Improving a minibinder against a putative pre-16S rRNA nuclease

The target is a putative pre-16S rRNA nuclease from Betaproteobacteria, possibly one domain of it. The site covers a loop near its N-terminus, a neighboring stretch of strands and loops, and one side of a helix.

Target sequence: MSTAAPLRRPRSFLAFDFGARRVGVAVGNTMLKQAQPLGTVSALGDARFAAIGRLVRAWQPDALVVGVPTHPDGAPHDNTRRALVFARQLHGRFKLPVHEVDERYTTAEALSQGASDVDAAAAALILEQYLRESS

Starting binder, 78 residues: DEEIIEELIAVLDELKPAMKSLYERIKRMMGGRSYFDVAINGDDDDEEGKELKRMFRMLRRLFKLYSRAYRLLLKKNQ

Predicted structure:
């Protein structure tokens, strides 16, 4: 009987690359340890959370993941506070655990890979980082 | 009880490679585009978009079955 079996149950996630105007979205799970870019939510305010809510209902994730940007030298990013507020709103609206990932280069990396939906690709990179760090 | 455990293991052993294969087919079909671009924001008459929606639905269903079978296996091994 494996003593580690309970710690390895499959879990699924939606992940978000927060931006003031656009939020990239990706989905993934611990079994595949890979993420799929879903798309970008361009709506604001309540409409933004309505669009995210449709994704939450469709995918029924076990938890959510939010990228929290920092400068390469560790200094606070202009969007750091806004990303943390966004994470709190996700928790309040959907009552799901929200995990934060310290990310510094995901948008630049997505651009260098030639992604057509840069925000969704960045969200996928955030989630893959989370899956690597949480294993 | 032993027979049920063997059946659950067989189910998991079939589901995992099926999901991996389907994931790789989805990646090839999307070709760097996002699901929204192909399946949601595209023309509703687009056969590529319809097929992608079906493949993502199947992937979600396979994952739910995998998770259910896994949870049952954990309970039987207690």
């Amino acid at each position: 009987m494996s003593t580690a079996a309970p710690l390895r149950r499959p879990r699924s996630f939606l992940a978000f690359d927060f931006g003031a105007r656009r939020v990239g979205v990706a989905v993934g799970n611990t079994m595949l340890k890979q993420a799929q870019p879903l798309g970008t939510v361009s709506a604001l305010g309540d409409a933004r959370f309505a669009a995210i809510g449709r994704l939450v209902r469709a995918w029924q994730p076990d938890a959510l993941v939010v990228g929290v940007p920092t400068h390469p030298d560790g200094a606070p990013h202009d969007n750091t506070r806004r990303a943390l507020v966004f994470a709190r709103q996700l928790h309040g609206r959907f009552k799901l655990p929200v995990h934060e990932v310290d990310e510094r280069y995901t948008t630049a990396e997505a651009l260098s890979q030639g992604a057509s939906d840069v925000d969704a690709a960045a969200a996928a990179l955030i989630l893959e980082q989370y899956l690597r760090e949480s294993s | 009880d032993e027979e049920i455990i063997e059946e659950l293991i067989a189910v998991l052993d079939e589901l995992k490679p099926a999901m991996k294969s389907l994931y790789e087919r989805i990646k090839r079909m999307m070709g760097g585009r996002s699901y929204f671009d192909v399946a949601i924001n595209g023309d509703d008459d687009d056969e590529e978009g319809k097929e992608l929606k079906r493949m993502f639905r199947m992937l979600r269903r396979l994952f739910k079955l995998y998770s259910r079978a896994y949870r049952l296996l954990l309970k039987k091994n207690q």

The structures here are computed, and so are the binding outcomes, with no experimental measurements behind them.

At the start, binder helix 1 lies against target M31, L32, Q34 and Q36. Helix 2 makes backbone hydrogen bonds with target L38, and helix 3 runs from target W59 to the R8–P10 loop. Each candidate is built on the best design so far and compared with it. All swaps are in the binder.

The first candidate, Y23Q with Q78L, is predicted to be tolerated, with little change in binding. On helix 1, Y23 rests against target L32, Q34 and Q36, whereas glutamine hydrogen-bonds to the Q34 backbone, perhaps an even trade. Position 78 has no steady contact either way. Neither swap is kept.

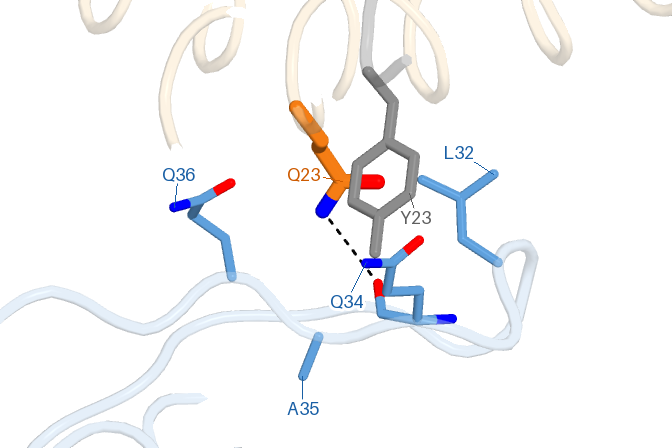
Y23Q beside target L32, Q34 and Q36, with the old side chain gray, the new one orange and target residues blue. Throughout, dashed lines are the polar contacts of just the one model drawn; only those that persist from model to model count as bonds in the text.

With Y23R and F63L, computed binding goes down. No reliable pose emerges, so only the old contacts offer clues. F63, on helix 3, covers target P10, R11, S12 and N29, which a smaller leucine may do less well, though the new charge at 23 could also be responsible.

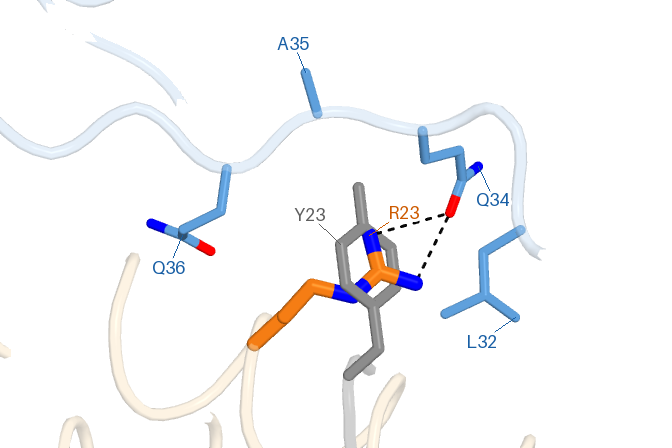
Y23R near target L32, Q34, A35 and Q36.

L74V with N77L leaves computed binding about level. Near the end of helix 3, the shorter valine loses leucine's contact with target R9, and position 77 stays clear of the target. That R9 contact seems dispensable, but the starting design stays.

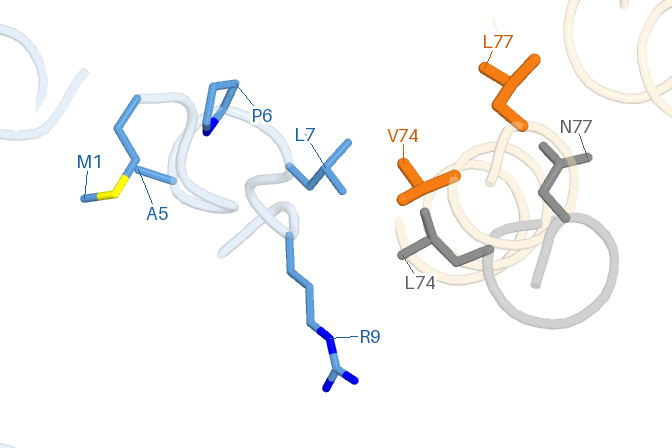
L74V and N77L near target P6, L7 and R9.

F56K with L74F is predicted to be very damaging, and the pose becomes uncertain. F56, on helix 3, sits against target Q36, L38 and W59. Burying a charged lysine in this largely oily patch is probably costly, although the bulkier residue at 74 may contribute.

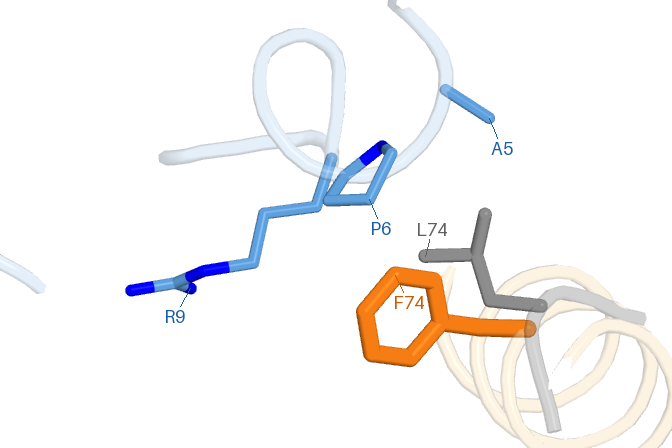
L74F laid onto the earlier design's pose, near target A5, P6 and R9.

Next come K53V and R61K, and computed binding goes up. Neither helix 3 position has a steady target contact before or after. Binder S67 gains a hydrogen bond to the target P10 backbone, but the contacts do not explain how the swaps bring that about. Both carry forward.

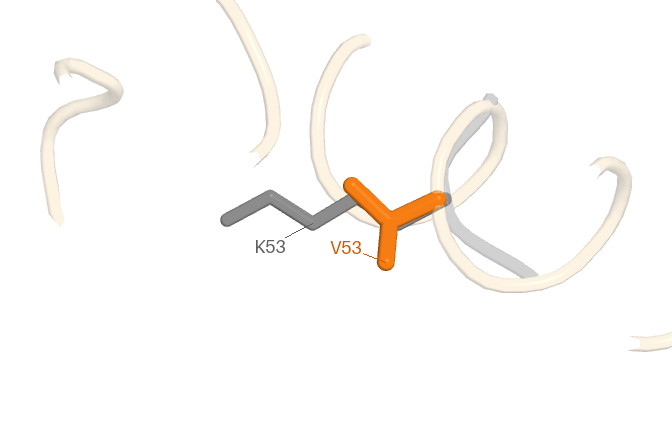
K53V, with no target residue close enough to be drawn.

For F56N, F63Q and L74F, computed binding falls sharply, leaving no dependable pose. The rings on target W59 and P10 both give way to polar amides, which plausibly removes much of the hydrophobic packing. L74F is present again, so the blame cannot be divided.

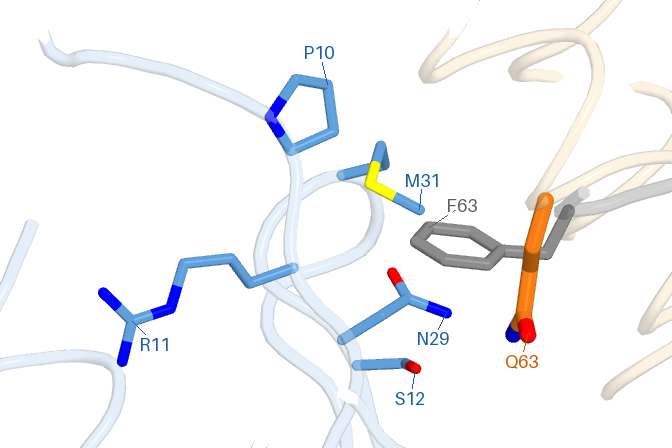
F63Q near target P10, R11, S12, N29 and M31.

Y35N with F36L is predicted to be damaging, with no clear placement for the binder. On helix 2, Y35 lies against target L38, L55 and W59, and F36 against G39, T40, V41 and L55. Asparagine could still make Y35's backbone bond to L38, so lost side-chain packing is the likelier problem.

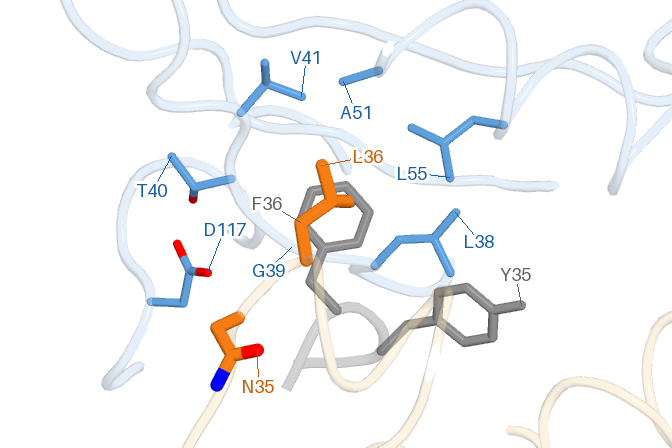
Y35N and F36L near target L38, G39, T40, V41 and L55.

Combining Y23S, Y35M and Y70L sends computed binding far down, and the pose is unresolved. The three tyrosines touch separate patches: Y23 at target L32 and Q34, Y35 at L38, L55 and W59, and Y70, on helix 3, at R9 and P10. Shrinking them together probably gives up too much surface.

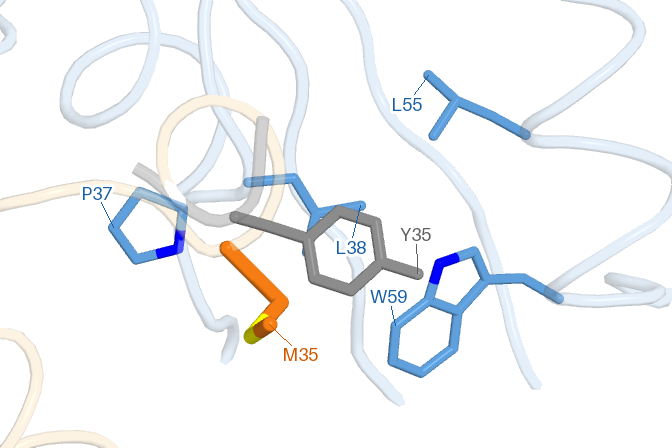
Y35M laid onto the earlier design's pose, near target P37, L38, L55 and W59.

Computed binding goes down with F63W, Y70T and L74R. The larger tryptophan leaves target P10, R11 and S12 for V27 and G28, while keeping N29. Threonine loses Y70's hold on R9 and P10, and binder S67 loses its hydrogen bond. R74 bonds to the target L7 backbone, apparently too little compensation for uncovering P10.

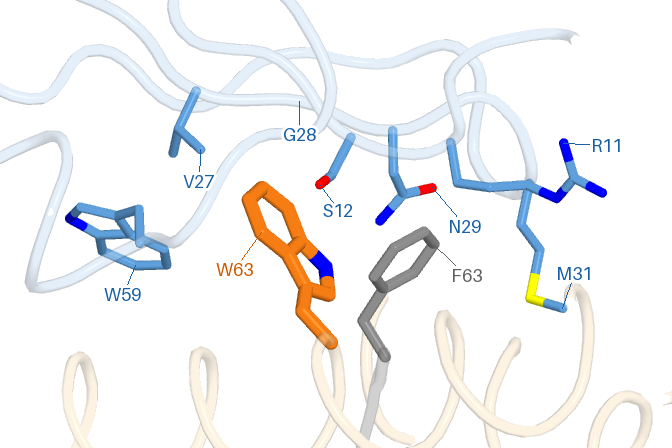
F63W near target R11, S12, V27, G28 and N29.

The pair F56W and Y66G is predicted to be damaging. Tryptophan keeps the contacts with target Q36, L38 and W59, but glycine hardly reaches P10 and M31, where Y66 rests, and the S67 hydrogen bond goes. Position 66 is the stronger suspect, especially as glycine tends to destabilize helices.

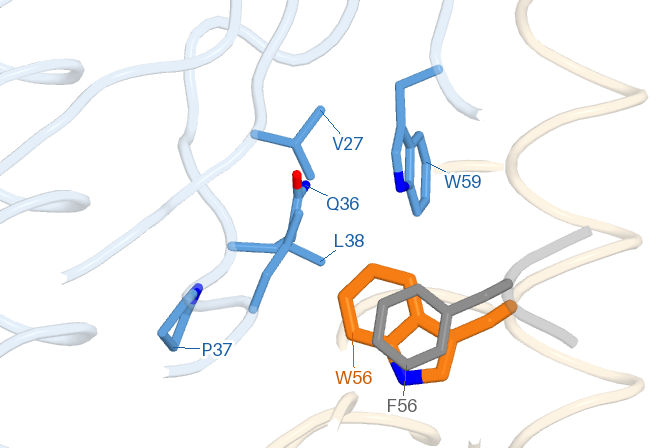
F56W against target Q36, L38 and W59.

K16V, Y23Q and F56M together are predicted to be strongly advantageous. On helix 1, valine drops lysine's contact with target M31, which binder F63 now touches. Q23 keeps contact with L32 and Q34 and moves the hydrogen bond from the A35 backbone to that of Q34. M56 rests on W59, offering a flexible but still hydrophobic side chain. A possible repulsion between binder R71 and target R9 also disappears, as does the S67 hydrogen bond. No single swap can take the credit, and all three carry forward.

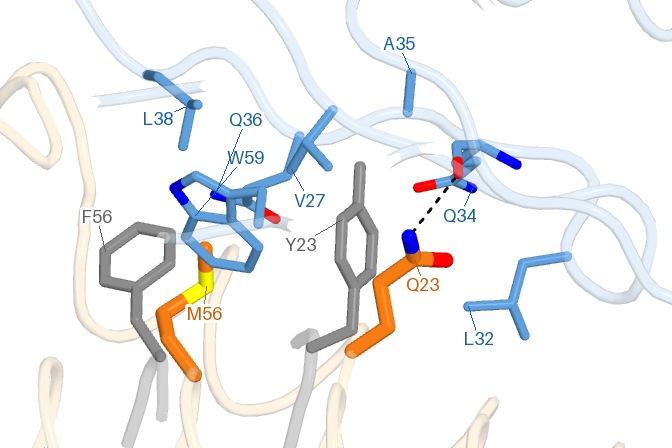
Y23Q and F56M near target L32, Q34, Q36, L38 and W59.

With Q23M and Y70F, computed binding drops steeply. Methionine still touches target Q34, but its side chain cannot donate glutamine's hydrogen bond. F70, lacking the hydroxyl, leaves R9 and reaches P6 and L7. Binder Y35 and M56 both lose target W59, suggesting that the wider interface shifts.

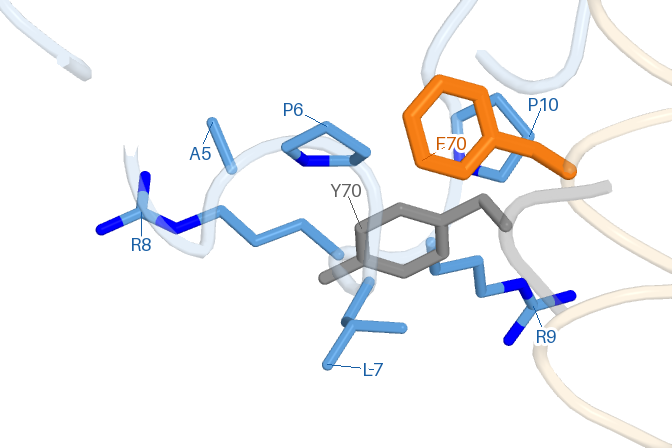
Y70F beside target P6, L7, R8, R9 and P10.

K20R with F36I raises computed binding substantially. On helix 1, R20 only grazes target L32, where lysine packs. I36 preserves the backbone bond to L38 and the contacts with L38, G39, T40 and L55, and adds V25. Binder I40 gains a backbone hydrogen bond to target R54 and contact with L55. The compact, branched isoleucine may let helix 2 settle closer, though its effect is not isolated. Both swaps join the best design so far.

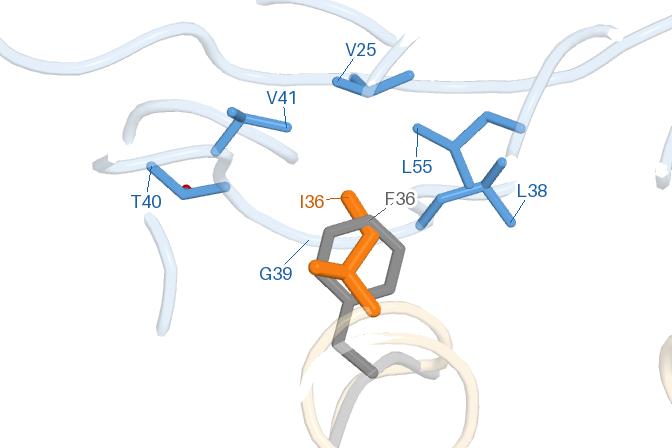
F36I among target V25, L38, G39, T40 and L55.

R60I with F63Y is predicted to be highly damaging. On helix 3, isoleucine still touches target W59 but loses arginine's hydrogen bonds to Q60 and the A58 backbone. Y63 gives up M31 and gains hydrogen bonds to D62 and the P10–S12 backbone. Extra bonds need not help, since polar groups must shed water to form them.

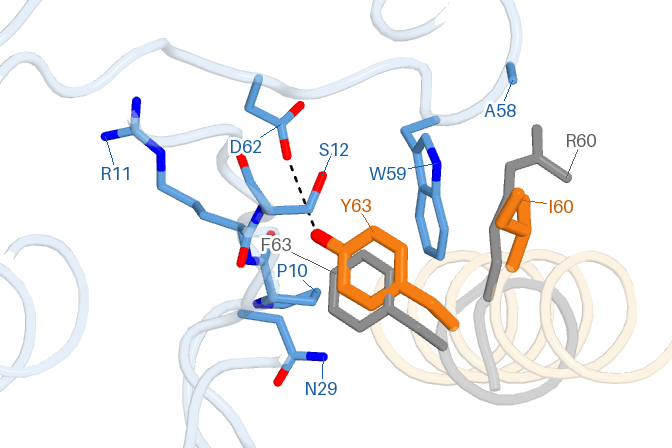
R60I and F63Y near target P10, R11, S12, A58, W59 and D62.

Computed binding goes down sharply for K27N with Y35M. Position 27, on helix 1, switches its hydrogen bond from target Q34 to Q36. M35 retains L38 and the backbone bond but loses L55 and W59, and binder I40 loses its R54 bond and L55 contact. Tyrosine's broad ring may be what bridges the target's strand and helix.

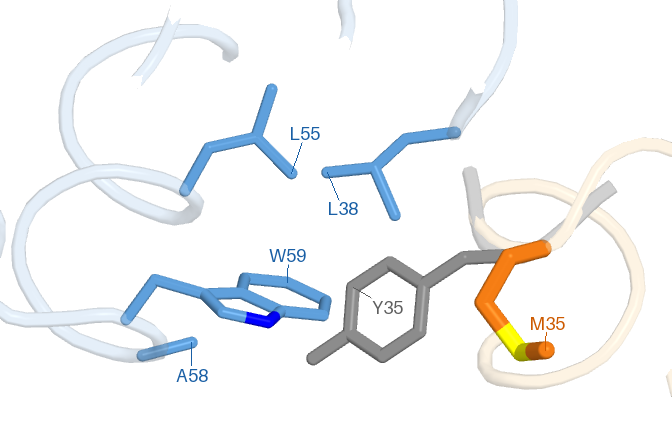
Y35M near target L38, L55, A58 and W59.

The candidate with L59F and Y66R shows a large fall in computed binding and no trustworthy pose. Binder L59, on helix 3, only brushes target L32, and a ring there may crowd the interface. R66 replaces the aromatic cover on P10 and M31 with a positive charge near an arginine-rich loop. Either could hurt.

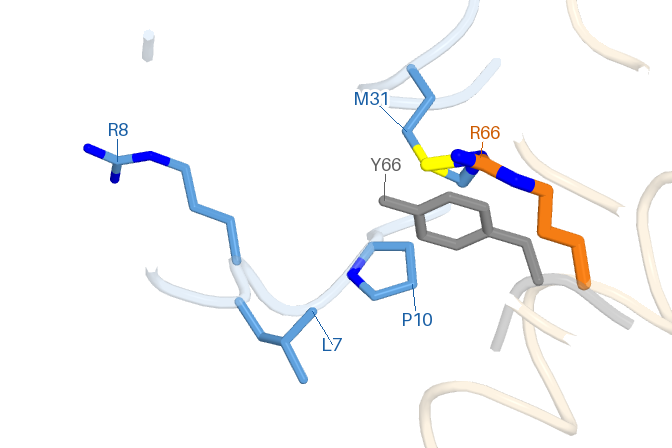
Y66R near target L7, R8, P10 and M31.

S67D with K75A is predicted to be damaging. Further along helix 3, aspartate largely loses serine's contact with target P10, while position 75 has no steady contact either way. Binder R71 again approaches target R9. A carboxylate probably suits the proline surface poorly, despite the arginines nearby.

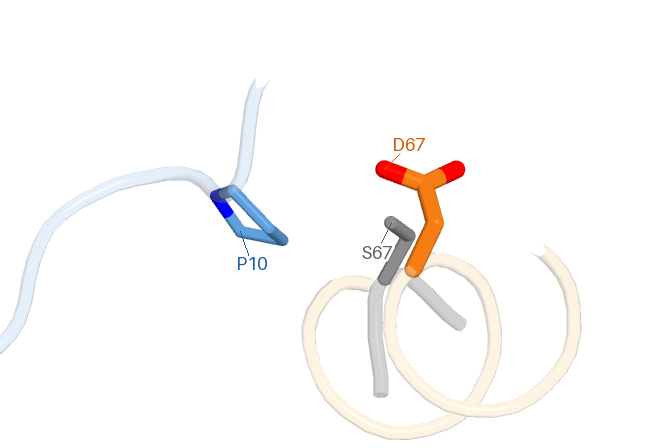
S67D beside target P10.

With R57V and R60I, computed binding goes down. Position 57 has no steady contact in either form. I60 again keeps target W59 while losing the bonds to A58 and Q60, and binder I40 leaves R54 and L55. Two losses sharing R60I suggest that arginine's hydrogen bonds matter.

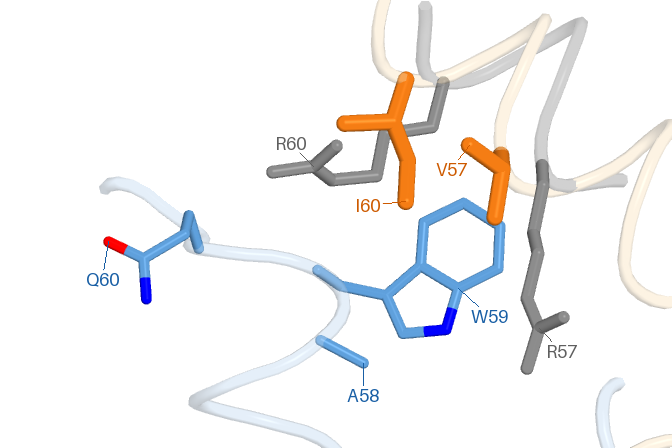
R57V and R60I, with target A58, W59 and Q60.

The best design overall carries K16V, K20R, Y23Q, F36I, K53V, F56M and R61K. Its modelled interface is confident, and its predicted binding is far better than the start's.

Final sequence: DEEIIEELIAVLDELVPAMRSLQERIKRMMGGRSYIDVAINGDDDDEEGKELVRMMRMLRKLFKLYSRAYRLLLKKNQ

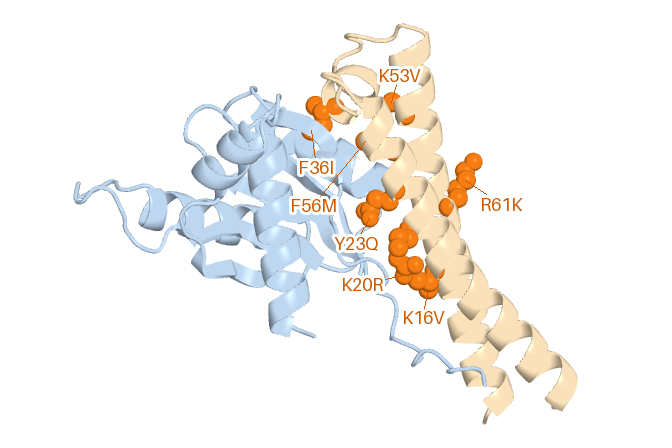
The final complex, with the target pale blue, the binder pale orange and side chains that differ from the start as orange spheres.

Since every candidate changes several residues, the preferences at single positions are inferences. The predictions favor hydrophobic cover on target L38, L55 and W59: tyrosine at binder 35, isoleucine at 36 and 40, and methionine at 56, with 35 and 36 also bonding to the L38 backbone. Around target P10 they favor aromatic F63, Y66 and Y70, plus a small, neutral S67. At the edges they favor hydrogen-bond donors, with Q23 and K27 facing target Q34, and R60 reaching A58 and Q60.

They disfavor charged or strongly polar residues at binder 56, smaller side chains at 35, 66 and 70, any of the tested replacements for F63, aspartate at 67, and purely hydrophobic residues at 23 or 60.